# Side-chain changes in a minibinder for a single-stranded DNA-binding protein

Target, a single-stranded DNA-binding protein from Bacilli: MFIATDNQFTARGRLVDSPQINISEKTGNAIVSITLAQEHPFKKNEAGERESVFIKYTAIDTKNNPIASRIAEYVTKGSLVSLIGYHDSYFKENSEGKKEYFEVKRISTFRNEESKEKTMERRTKA

Starting minibinder, 65 residues: GLLKFDDPEERRDVWNRLMLAGYRMMKRAQRRARARGASPADVARLIDRMQRAFWAFMHLAFNGQ

The site follows target residues S18 to A30 through loops and strands, flanked by the target's D61, helical S69, A72 and E73, loop residues T76 and K77, and R123. The starting binder meets it with helix 1.

All structures and binding effects here are computed, and however reasonable they look, none has been measured. Each variant is compared with its parent, the best design so far. Mutations are always in the binder, and target residues are marked as such.

## 1. L20F

Binder L20 rests against target I21, S69, A72 and E73. Phenylalanine is computed to be strongly unfavorable. No reliable pose emerges, suggesting that the ring is too bulky for the space between the target's strand and helix.

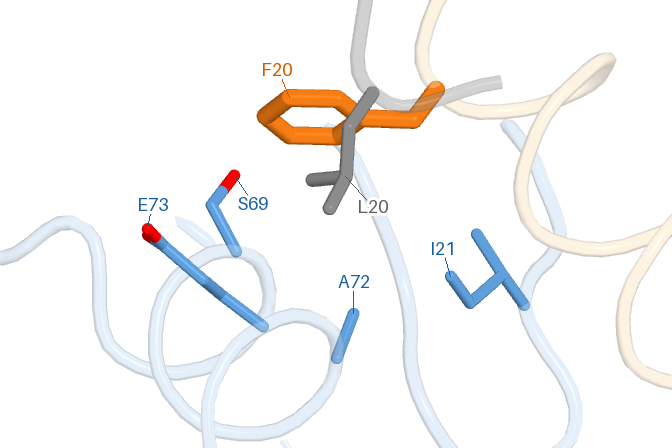
L20F beside target I21, S69, A72 and E73, with the old side chain gray, the new one orange and target residues blue. In every panel, a dashed line is a polar contact in that particular model; the text goes by what most predictions agree on, which may be fewer bonds.

## 2. E9D

Binder E9 hydrogen-bonds to target S18, touches target K77 and pairs with target R123, near the target's like-charged D17. The variant ranks better and becomes the parent. D9 forms a salt bridge with target K77, and binder D13 picks up target S18. This rearrangement apparently outweighs the contacts that binder W15, N16 and L20 lose with target I21.

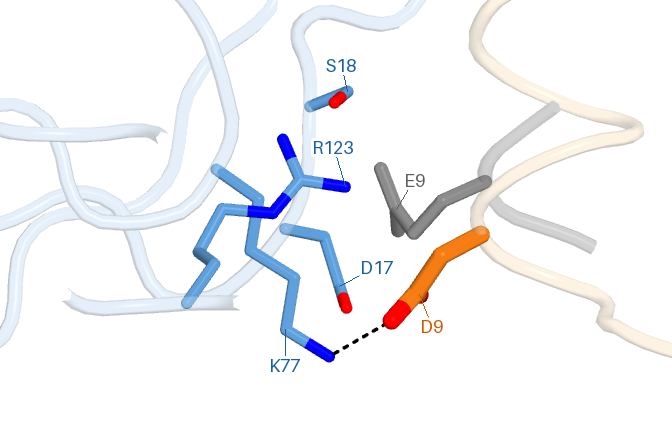
E9D with target D17, S18, K77 and R123.

## 3. R12E

Binder R12 donates a hydrogen bond to the backbone of target S18. The charge reversal scores far below the parent, with no dependable pose. Glutamate cannot donate that bond and may be repelled by target D17.

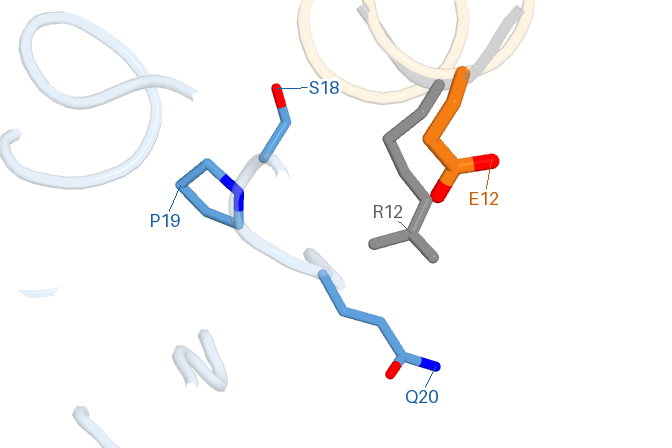
R12E laid onto the parent's pose, near target S18, P19 and Q20.

## 4. W15R

Binder W15 now only grazes target I21. Arginine is predicted to be helpful and is carried forward. R15 hydrogen-bonds to the backbone of target I21, while binder R12 settles against target S18. A flexible donor probably suits this exposed backbone better than a rigid ring.

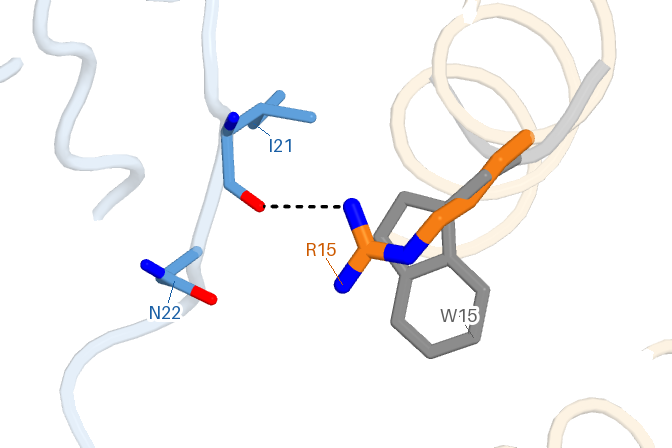
W15R with target I21 and N22.

## 5. R12T/M19L/F54Y

Binder R12 contacts target S18, M19 lies along target I21 to I23, and F54 in helix 2 brushes target I23. The combination ranks worse. T12 hardly reaches the target, L19 and Y54 make no lasting contact, and R15 loses its backbone bond. Lost methionine packing is a plausible cause, though it is not isolated.

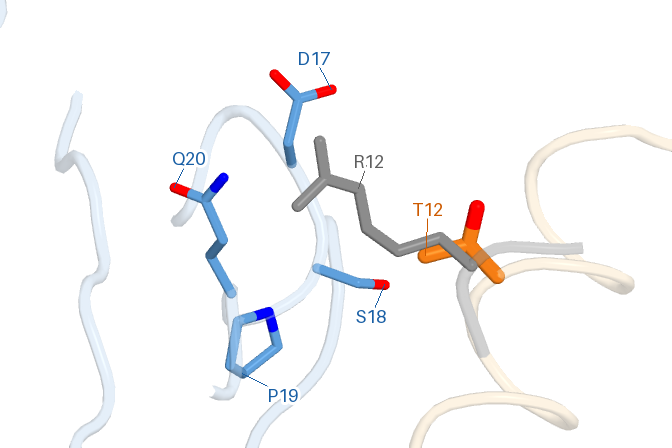
R12T with target D17 through Q20.

## 6. D13K/N16F

Binder D13 bonds to target S18 and T76 and pairs with target R123. N16 bonds to the target's P19 backbone and touches its I21. Together the mutations are predicted to be very harmful, and the binder cannot be placed reliably. Lysine may repel target R123, while phenylalanine sacrifices a hydrogen bond.

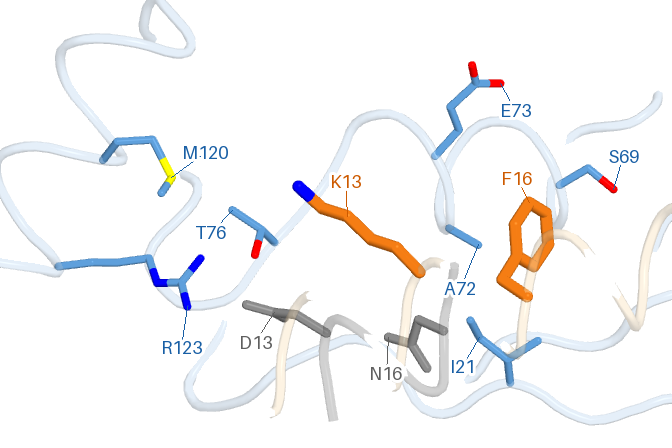
D13K/N16F amid target residues including I21, T76 and R123.

## 7. D9E/D13A/N16L

Binder D9 and D13 form salt bridges with target K77 and R123 respectively, and N16 holds the target's P19 backbone. This variant ranks far worse. Its pose is uncertain, perhaps because several neighboring polar anchors are disturbed at once.

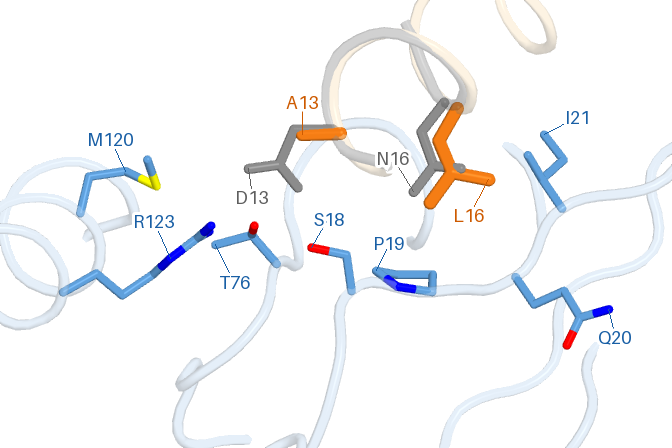
D13A and N16L laid onto the parent's pose, near target S18 through I21, T76 and R123.

## 8. D9E/D13A/L20D

The same salt-bridging aspartates change along with L20, which lies against target S69 and E73. The result scores far below the parent. The binder adopts a different pose in which none of the new residues keeps a stable contact. Lost salt bridges and repulsion from target E73 could both contribute.

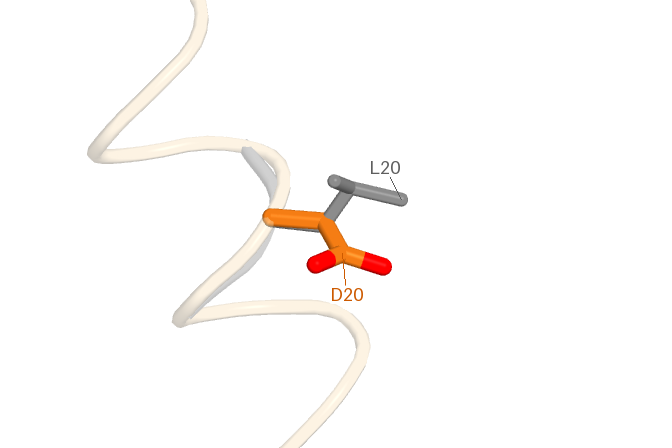
L20D with the parent laid onto the variant's pose and no target residue close enough to draw.

## 9. I47Q/Q51L

In helix 2, I47 has no consistent partner and Q51 skims target I23, S24 and G28. The pair is computed to be favorable and joins the parent. Q47 bonds to the target's E25 backbone, Q47 and M26 touch target G28, and L51 covers target I23. Helix 2 seems to benefit from matching a donor to backbone and a hydrocarbon to isoleucine, though either mutation could dominate.

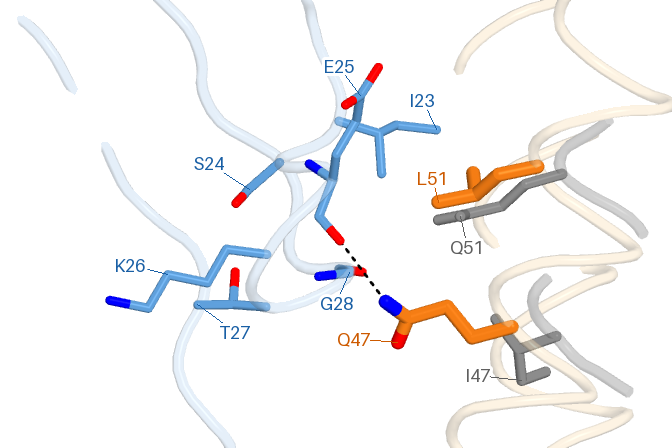
I47Q/Q51L with target I23 through G28.

## 10. D9E

Binder D9 pairs with target K77. Restoring glutamate ranks worse. The pose shifts and E9 disengages. N16 gains contacts, but D13 loses target S18 and R123, and R15 loses its backbone bond. Since the charge is unchanged, side-chain length probably matters, as in variant 2.

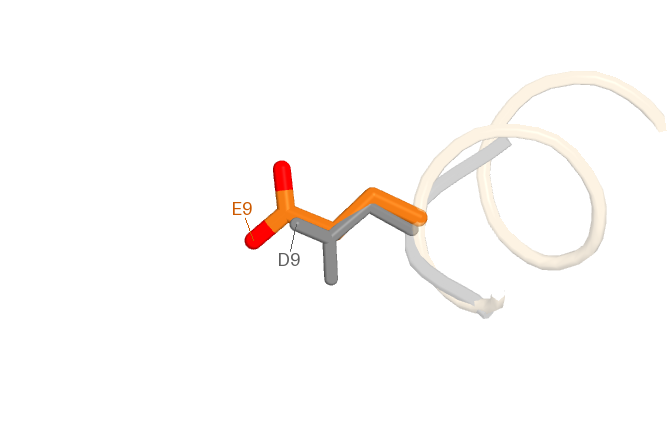
D9E with the parent superposed on the variant's pose and no target residue within drawing range.

## 11. D9W/M19S/L20N

Binder D9 holds target K77, while M19 and L20 cover the target's strand and helix. The set is computed to be highly unfavorable. In a shifted pose, W9 finds no steady partner, S19 and N20 bond to the target's I21 backbone, and N20 also bonds to target P19. These bonds apparently cannot replace the lost nonpolar packing and the D9 and D13 salt bridges.

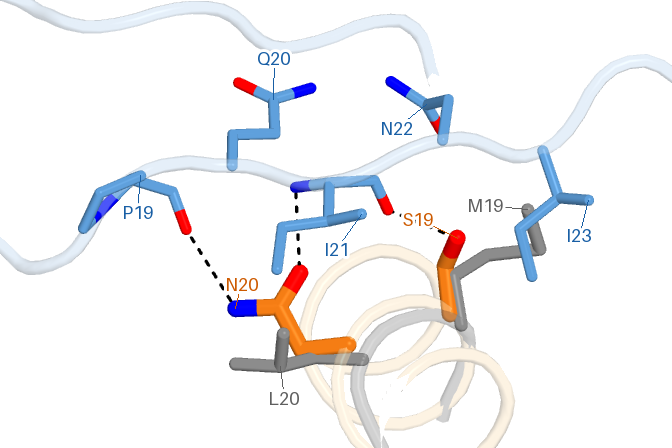
M19S and L20N near target P19 through I23, with the parent laid onto the variant's pose.

## 12. R12A/A44K/F54L

Binder R12 bonds to the target's S18 backbone, A44 has no stable contact, and F54 lightly touches target I23. The variant scores above the parent and replaces it. K44 reaches the backbone of target E25, while A12 and L54 make only glancing contact. The new bond may explain the gain, but its effect is not isolated. Arginine at 12 is evidently dispensable in this combination.

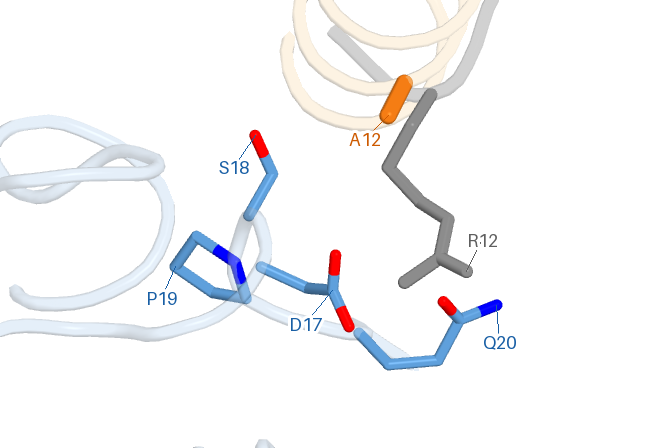
R12A with target D17 through Q20.

## 13. M26H

Binder M26, in helix 1, leans on target G28. Histidine is predicted to be harmful. It adds a bond to that glycine's backbone, but K27 loses its own bond there, and Q47 and W55 lose packing against target G28 and I23 respectively. The ring seems to disrupt more than it supplies.

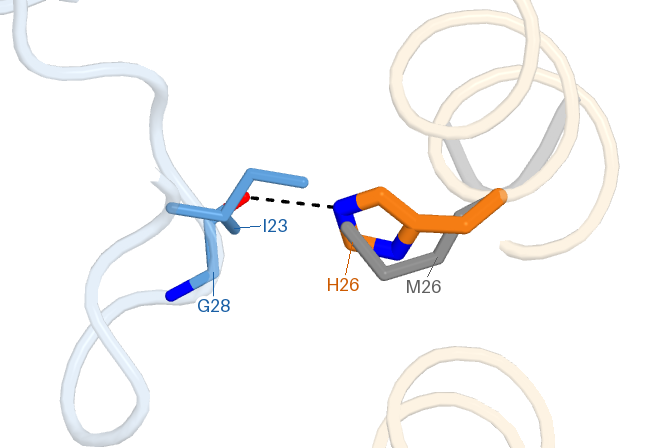
M26H with target I23 and G28.

## 14. L20Y

Binder L20 sits against target S69 and E73. Tyrosine ranks far worse. Y20 adds contact with target A72 and a bond to target E73, yet binder Y23 loses its bond to target A30 and its packing against target D61 and S69. As with phenylalanine, bulk is the likely problem, here unsettling a neighbor one helical turn away.

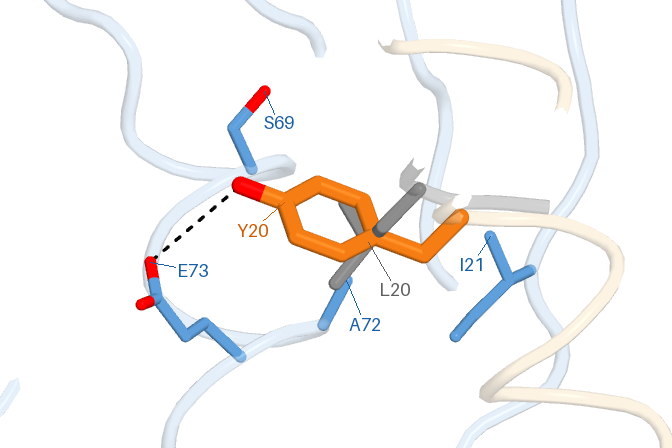
L20Y with target I21, S69, A72 and E73.

## 15. Q30L/W55K

Binder Q30 has no regular partner, while W55 touches target I23 and bonds to target E25. The variant scores about level with the parent, which stays. L30 remains unengaged, and K55 forms a salt bridge with target E25. That may offset the lost tryptophan contacts and K27's lost bond to target G28.

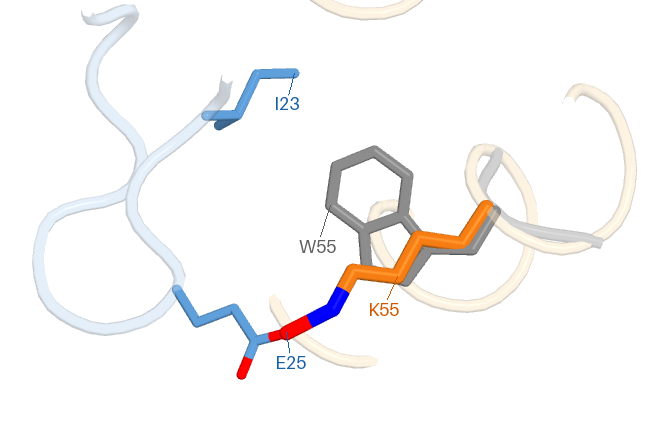
W55K with target I23 and E25.

## 16. D13E/R17A

Binder D13 engages target S18, T76 and R123, whereas R17 has no persistent contact. The pair is predicted to be harmless but is not kept. E13 gives up target S18 and retains the other partners, which appears sufficient. A17 stays clear of the target.

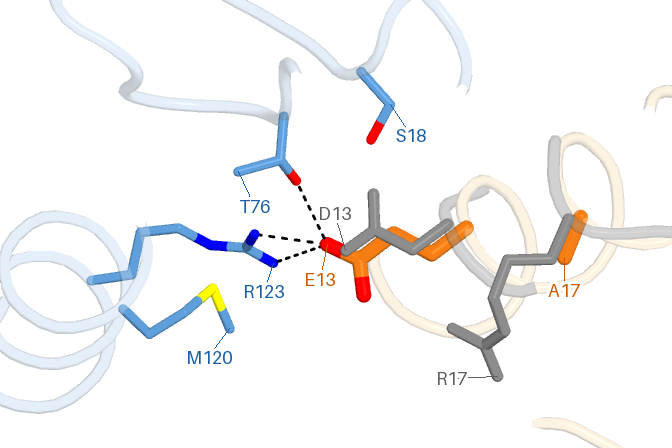
D13E/R17A with target S18, T76, M120 and R123.

## 17. N16R/W55S

Binder N16 contacts target P19 and I21, and W55 contacts target I23 and E25. The variant ranks about the same, so the parent stands. R16 bonds to target S18 and T76 and the backbones of target A72 and V75. Meanwhile S55 disengages, and D13 and R15 lose bonds to target S18 and I21 respectively. Gains and losses may cancel.

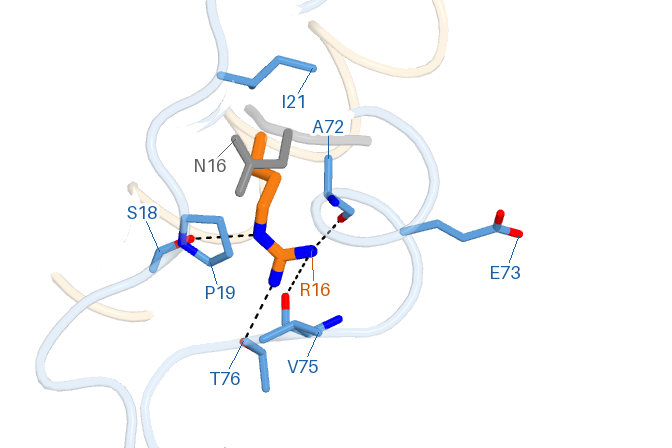
N16R with target residues including S18, A72, V75 and T76.

## 18. D13E

Binder D13, the partner of target S18, T76 and R123, now changes alone. The mutation is computed to be neutral and is not adopted. E13 keeps target T76 and pairs with target K116, suggesting that either nearby positive residue can satisfy an acid here.

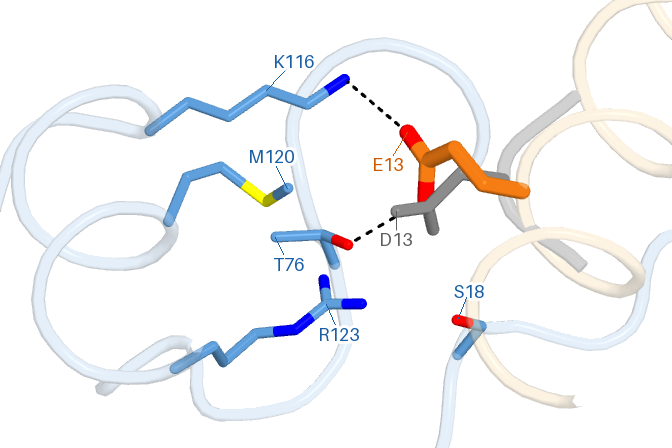
D13E with target S18, T76, K116, M120 and R123.

## 19. M19L/L20Q/Y23R

Binder M19 covers target I21 and I23, and L20 meets target S69 and E73. Y23 nestles among target I23, N29, A30, D61 and S69, bonding to the target's D61 and A30 backbone. The variant scores far below the parent and yields no trustworthy pose. Disrupted central packing is the likely reason, with no single mutation separable.

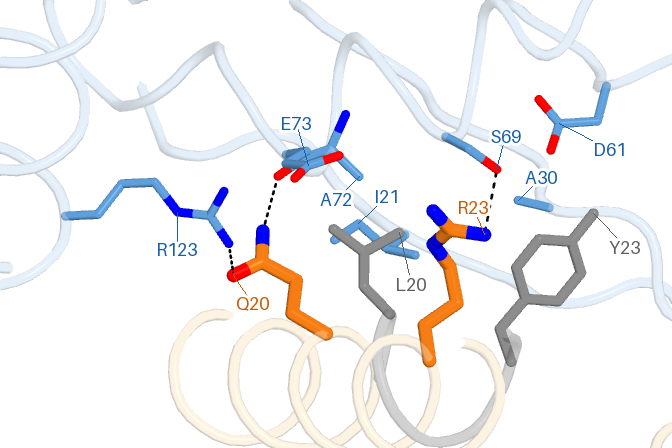
L20Q and Y23R with target residues including I21, A30, D61, S69 and E73.

## The final design and what the target wants

Variant 12 is the best overall, carrying E9D/R12A/W15R/A44K/I47Q/Q51L/F54L. It ranks far better than the start, and its interface is predicted with confidence.

Final sequence: GLLKFDDPDERADVRNRLMLAGYRMMKRAQRRARARGASPADVKRLQDRMLRALWAFMHLAFNGQ

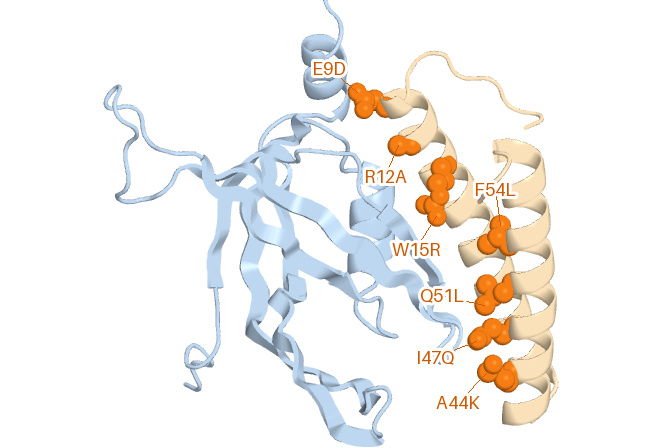
The final complex, with the target pale blue, the binder pale orange and side chains that differ from the start as orange spheres.

The predictions favor a closely fitted center on helix 1: methionine at 19 over target I21 and I23, leucine at 20 against the target helix, and tyrosine at 23 bonding to target A30 and D61. Aromatic rings at 20 are strongly disfavored. Polar residues there, and replacements at 19 and 23, also fare poorly, though only combinations are tested.

Around this center, the predictions favor complementary charges: a short aspartate at 9 for target K77 and either acid at 13 near target T76 and R123. An acid at 12 is best avoided, although alanine is accommodated. Binder R24, never varied, pairs with target E73.

The preferred design also offers hydrogen-bond donors to exposed target backbone from 15, 16, 27, 44 and 47, with nonpolar packing from M26 and L51. Position 55 appears permissive. Extra hydrogen bonds bring no predicted benefit where they come at the expense of neighboring contacts.